# Fitting a nanobody to the strands and helices of RelE

How does a binder grip a surface where greasy side chains lie beside charged ones and a strand leaves its backbone open for hydrogen bonding? It must cover the hydrocarbon without stranding polar groups away from water. That is the problem posed by RelE, the mRNA-degrading endonuclease of a RelBE toxin-antitoxin system from Bacillota.

The target sequence: MSYKIVLEKPAVKFLQKQPQAQRERLLRAIQGLPDNGDIKPMSGHSNLFRLRVGSYRVIYTIEGILLIVRVLTIGNRGDVYK

The starting nanobody: EVQLVESGGGLVQPGGSLRLSCAASGVTSSNYYMGWFRQAPGKGREFVATHDIKNGISRTNYADSVKGRFTISRDNAGNSVYLQMNSLRAEDTAVYYCLFRGESSEFRGLYFEYWGQGTQVTVSS

Predicted starting complex, target first:
Amino acid sequence: MSYKIVLEKPAVKFLQKQPQAQRERLLRAIQGLPDNGDIKPMSGHSNLFRLRVGSYRVIYTIEGILLIVRVLTIGNRGDVYK
Amino acid sequence: EVQLVESGGGLVQPGGSLRLSCAASGVTSSNYYMGWFRQAPGKGREFVATHDIKNGISRTNYADSVKGRFTISRDNAGNSVYLQMNSLRAEDTAVYYCLFRGESSEFRGLYFEYWGQGTQVTVSS
């Protein structure tokens, strides 16, 4: 079984505001989750992960029982850690 | 924007039946899941049942705890789903939420989701 990738509203809104080239780059990277990419667990949070895509950071969770990757937010590196 | 309206919750005795309804408006996706999750007090949301549409083909899925007792169905003329709940038990007591999860036409292969406000089901003698 493969994971379904769900985008939360903040992630959708962020992607819609990006130039097409950057949006396509982000989408390609997101579609490789959970197995591929520059991934790190976020300190102090269980089941919260960060995918780096150039200057972008994608914050997501994995719901393993439901086979869902949930993308919570996307932003520039300084913005997503706030 | 998809909007979901649940109805049909209420108080029922053990062994009784209820039928929940969820009407979806604003649906533009051709591949989507509609279904039901529930949340009992002090617990997280739990999967109940889905009716999935992919490439014109529909499938149903159920949590093991409700299989054989609950039946999900849809209105072919509209984007409404129903949950027929039979042989209800005290452990079925929860707020039942309608879920829509649709594949984005703009971001193919990725999904977005909407939730209803919930409808209370209470199974008590």

Residues are numbered sequentially along each chain, without an antibody numbering scheme. All structures and outcomes here are computed predictions, and none has been measured. Each mutant is compared with the parent sequence, meaning the best design so far.

## 1. Y111F/E113L

This pair of CDR3 mutations is predicted to weaken binding. In the parent sequence, Tyr111 lies against RelE's Lys4, Ile5 and Val6, pairing its backbone with Ile5 and Leu7. The binder's Glu113 forms a salt bridge with the target's Arg70, though it also sits near Glu8. The mutant has no reliable pose, and losing either the hydroxyl or the charge could be responsible.

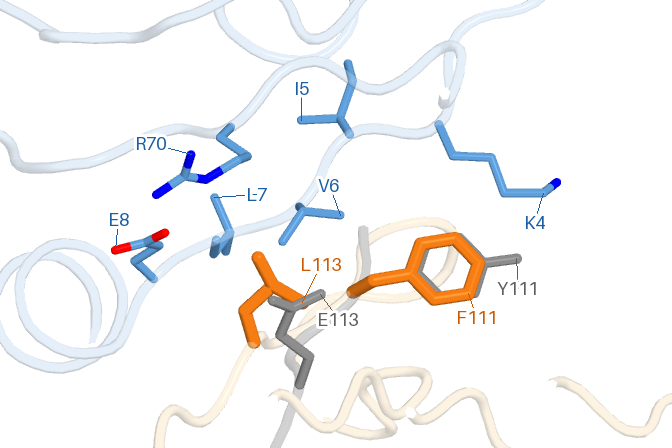
Y111F/E113L beside RelE's Lys4 through Glu8 and Arg70, with old side chains gray, new ones orange and target residues blue. Each close-up shows one of several predicted models, with close polar atoms joined by dashes; some don't hold up in repeat predictions, and the text doesn't count them.

## 2. Y33F/F107S

The double mutant ranks far worse. In CDR1, Tyr33 gives up the hydroxyl that can hydrogen-bond to RelE's Lys4. In CDR3, Phe107 loses a ring that rests on the target's Leu7, Leu15, Gln16, Arg23 and Leu27. Serine could hardly cover that patch, but the pose is uncertain and the two effects cannot be separated.

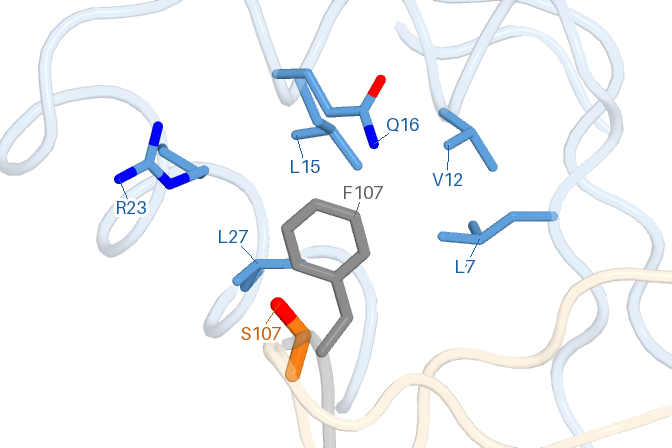
F107S laid onto the earlier pose, near RelE's Leu7, Leu15 and Leu27.

## 3. F107L

With F107L alone, the nanobody is predicted to bind far more weakly. Again, no dependable pose emerges. Leucine is still hydrophobic, so this largely helical patch of RelE probably calls for the reach and flat face of an aromatic ring.

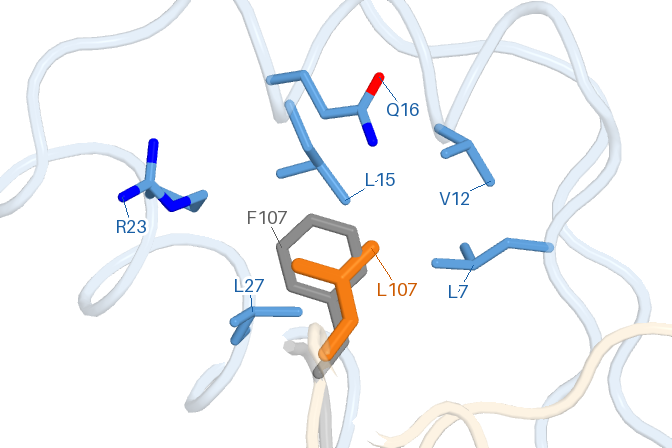
F107L with target residues Leu7, Leu15, Arg23 and Leu27.

## 4. Y33L

Y33L is predicted to boost binding and becomes the parent sequence. The hydrogen bond to RelE's Lys4 disappears, and Leu33 makes no consistent target contact. Meanwhile, the binder's Phe112 settles against the target's Leu7. The benefit may be indirect, with the smaller side chain letting CDR3 sit differently.

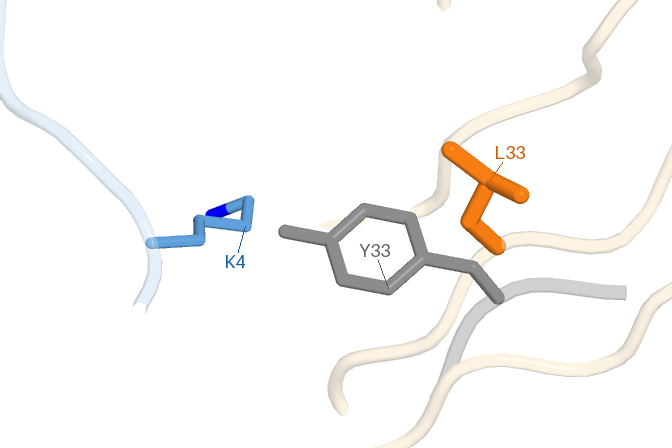
Y33L beside the target's Lys4.

## 5. R101Y

This CDR3 mutant is predicted to bind more tightly, so it is carried forward. Arg101 touches RelE's Ile68 but holds a positive charge near the target's Arg70. Tyrosine covers Val6, Leu66 and Ile68 and hydrogen-bonds to Arg70, plausibly trading repulsion for better packing.

Elsewhere, the binder's Asp52 gains a salt bridge to RelE's Lys4, and its Lys54 no longer crowds that charge. Framework residue Phe47 gains packing against the target's Ile65 and Leu66.

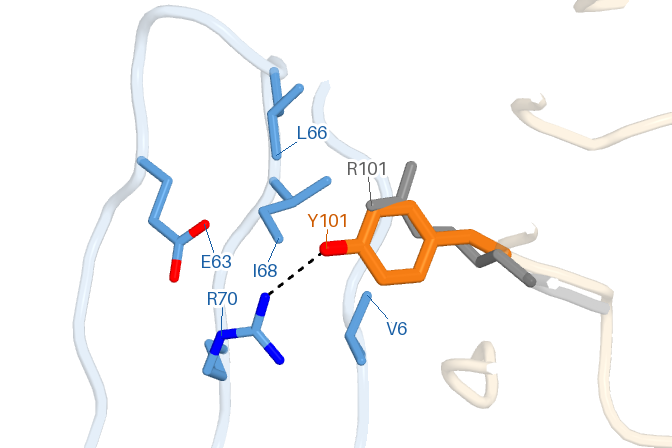
R101Y among RelE's Val6, Leu66, Ile68 and Arg70.

## 6. L33P

Proline at position 33 is predicted to diminish binding. Leu33 only grazes RelE's Lys4 and Leu66, whereas Pro33 presses against Lys4, and the binder's Tyr101 loses contact with Leu66. Proline's constrained backbone may shift the neighboring loops.

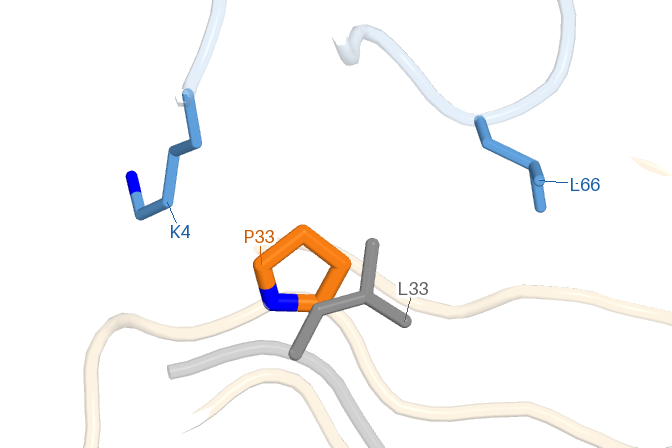
L33P near the target's Lys4 and Leu66.

## 7. F112D

F112D leaves predicted binding about the same, and the parent sequence stays. The CDR3 ring covers RelE's Leu7 and Val12, while aspartate finds no lasting partner. The binder's Tyr111 also loses some packing and its backbone bond to Leu7. Phe107 picks up the target's Val12, which may partly compensate.

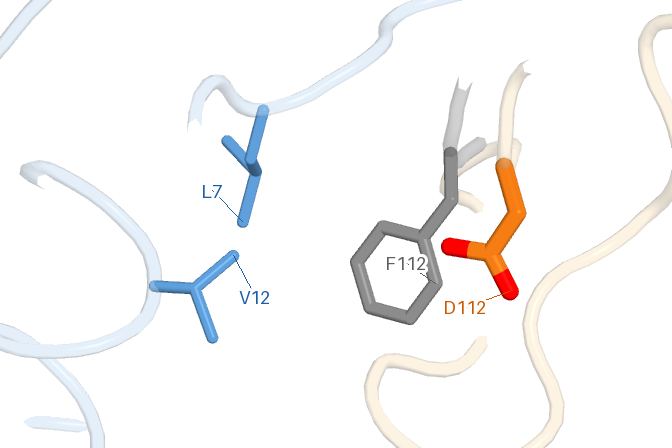
F112D beside RelE's Leu7 and Val12.

## 8. Y111W

Tryptophan here ranks far worse. Yet Trp111 keeps tyrosine's packing on RelE's Lys4, Ile5 and Val6, along with both backbone pairings. The binder's Lys54 loses a hydrogen bond to the target's Ser2, but the contacts do not explain so large a drop.

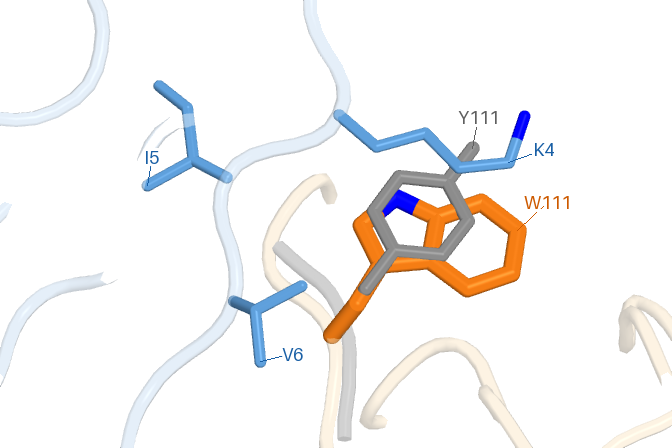
Y111W against the target's Lys4, Ile5 and Val6.

## 9. Y101S

Y101S is predicted to weaken binding. Serine just brushes RelE's Val6, giving up tyrosine's contacts with Leu66, Ile68 and Arg70. The binder's Thr50 and Asn61 move onto Leu66 and its Glu113 onto Val6, apparently without making up the loss. Since serine is also uncharged, this position seems to need hydrophobic bulk as well as neutrality.

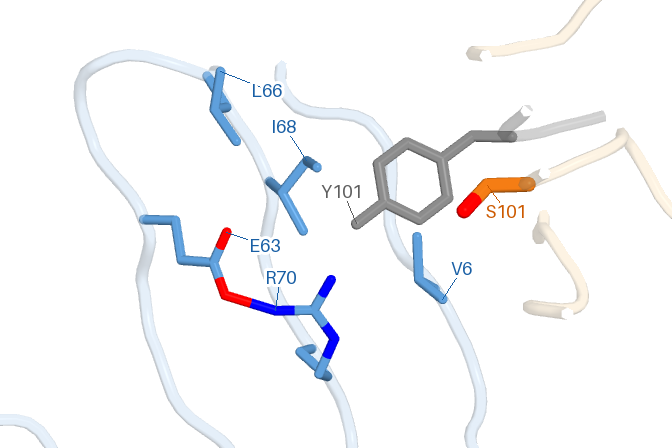
Y101S with RelE's Val6, Leu66, Ile68 and Arg70.

## 10. K54T/F107D

Together these mutations are predicted to diminish binding sharply. In CDR2, Thr54 hydrogen-bonds to RelE's Lys4, where lysine reaches Ser2. Asp107 abandons the ring's packing and only skims the target's Leu27 and Gln31, while neighboring Glu106 loses its bond to RelE's Gln16. A carboxylate suits this leucine-rich patch poorly, making F107D the likelier cause, though K54T is untested alone.

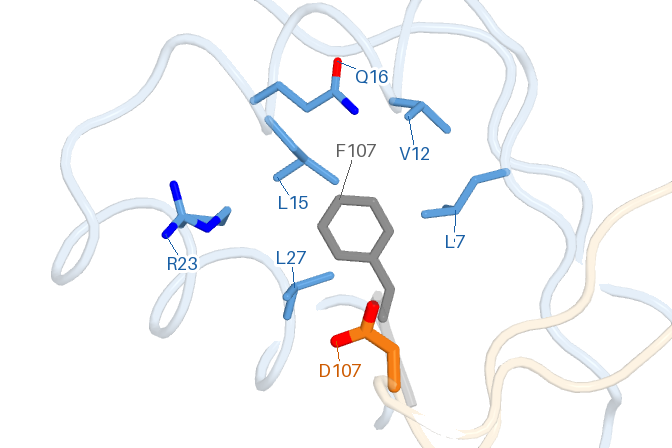
F107D near the target's Leu7, Leu15, Leu27 and Gln31.

## 11. T50W

Predicted binding holds roughly steady with T50W, which is not kept. In CDR2, threonine hardly reaches RelE's Leu66, while tryptophan covers Leu66 and Leu67 and hydrogen-bonds to the backbone of Ile65. The binder's Asn61 loses its own bond to that backbone, so the gain may amount to an exchange.

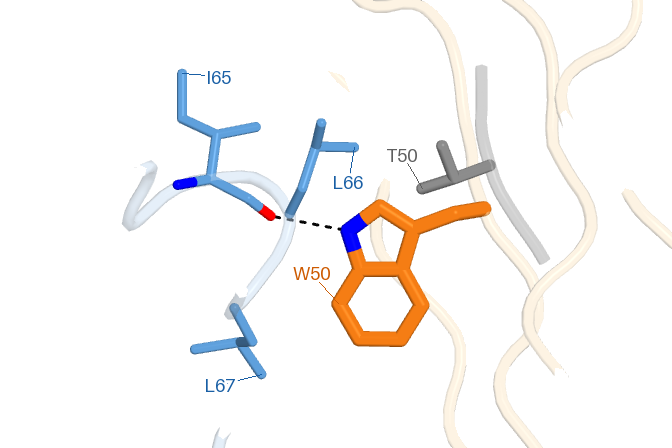
T50W beside RelE's Ile65, Leu66 and Leu67.

## 12. Y111K

The Y111K mutant is predicted to bind much more weakly. No trustworthy pose remains to inspect. Lysine would remove the ring lying over RelE's Ile5 and Val6 and could bring a positive charge near Lys4, both plausible penalties.

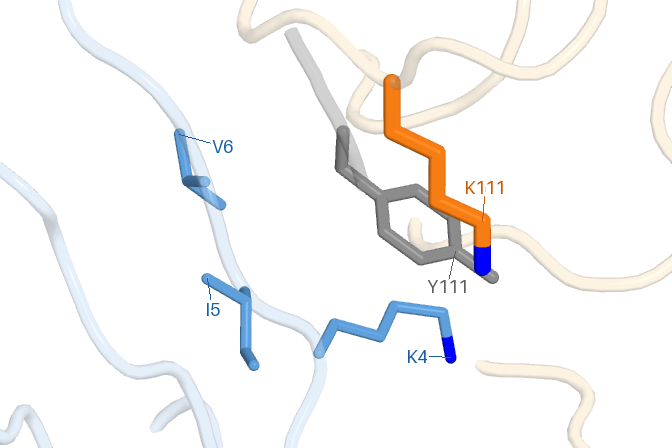
Y111K laid onto the earlier pose, by the target's Lys4, Ile5 and Val6.

## 13. D52E/Y111W

This combination ranks about level with the parent sequence, which is retained. Glu52 preserves the salt bridge to RelE's Lys4, and Trp111 preserves the strand contacts, although the binder loses links to Ser2, Ile65 and Leu66. Because Y111W alone fares so poorly, D52E appears to offset it. The longer acid might accommodate the larger ring, but the contacts do not show how.

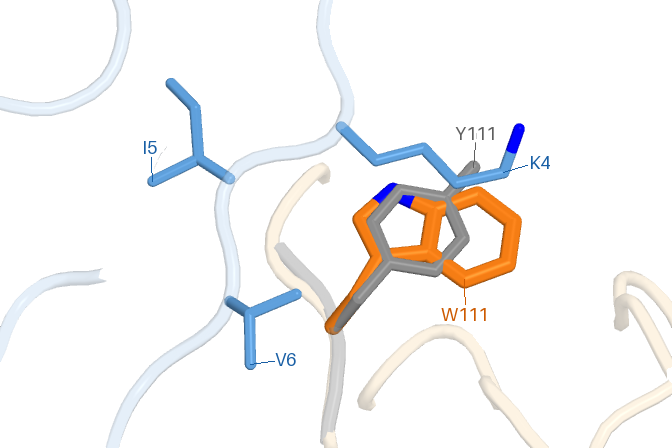
Y111W in the double mutant, with RelE's Lys4, Ile5 and Val6.

## 14. Y32T/Y101I

These two mutations are predicted to strengthen binding, and both enter the parent sequence. CDR1 position 32 scarcely meets RelE's Lys4 before or after. Ile101 keeps the packing on Val6 and Ile68 without tyrosine's contacts to Leu66 and Arg70. That hydrogen bond to Arg70 therefore looks dispensable, though neither mutation can be credited alone.

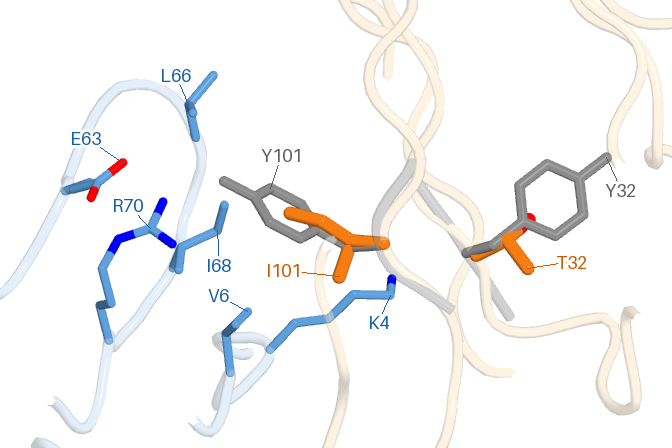
Y32T/Y101I near the target's Lys4, Val6, Ile68 and Arg70.

## 15. L33V

Shortening Leu33 to valine ranks worse. In the current parent sequence, leucine reaches RelE's Ile68, whereas valine rests on Lys4 instead. Proline also ends up against Lys4, suggesting that both are too short to fill the space leucine occupies.

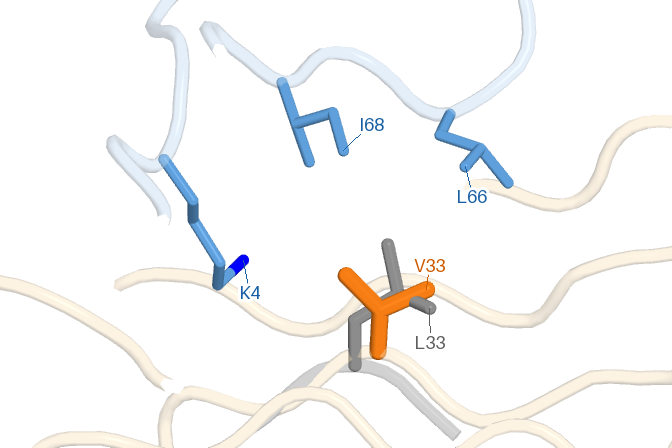
L33V with RelE's Lys4, Leu66 and Ile68.

## 16. F107L/G109S

This CDR3 pair is predicted to bind more weakly. Phe107 covers RelE's Leu7, Leu15 and Leu27, but leucine makes only glancing contact with Leu7 and Leu27. Ser109 loses glycine's faint touch on the target's Gln31. The binder's Glu106 and Leu110 also let go of Gln16 and Ile30, respectively. The result agrees with F107L alone, although serine may contribute.

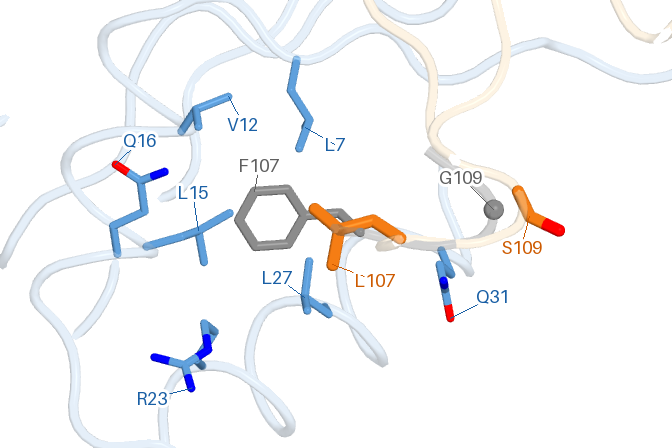
F107L/G109S near the target's Leu7, Leu15, Leu27 and Gln31.

## What RelE wants from a binder

The best design overall is mutant 14, carrying Y32T/Y33L/R101I relative to the start. It ranks far better than the starting nanobody and has a confidently predicted interface.

Its sequence: EVQLVESGGGLVQPGGSLRLSCAASGVTSSNTLMGWFRQAPGKGREFVATHDIKNGISRTNYADSVKGRFTISRDNAGNSVYLQMNSLRAEDTAVYYCLFIGESSEFRGLYFEYWGQGTQVTVSS

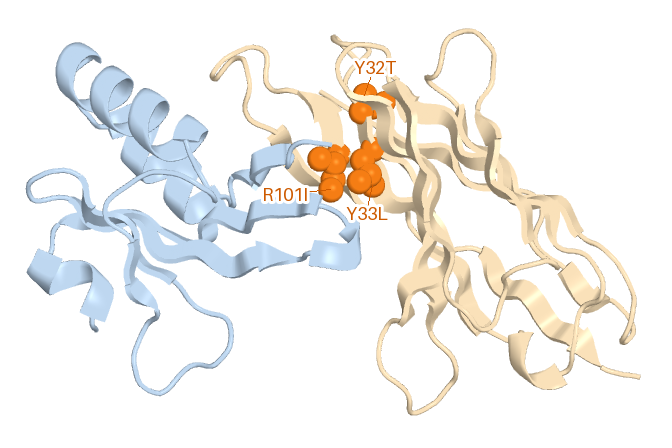
The final complex, with RelE pale blue, the nanobody pale orange and side chains that differ from the start as orange spheres.

The predictions favor an interface built around CDR3. Position 107 prefers phenylalanine over RelE's Leu7, Leu15 and Leu27, with the binder's Leu110 alongside on Ile5, Leu7 and Ile30. Tyr111 suits the target's first strand, covering side chains while pairing with the backbone. Position 101 does best with an uncharged, sizable hydrophobic residue over RelE's Val6 and Ile68, and leucine is the best tested choice at 33.

Around this core, the binder's Asp52 and Glu113 meet the target's Lys4 and Arg70, while framework residues Phe37 and Phe47 cover Leu66. Positions 50 and 112 each tolerate the one substitution tried, so extra contacts need not improve predicted binding.

The predictions argue against smaller or charged residues at 107, arginine or serine at 101, and proline or valine at 33. At 111 they disfavor lysine, and also tryptophan unless glutamate accompanies it at 52.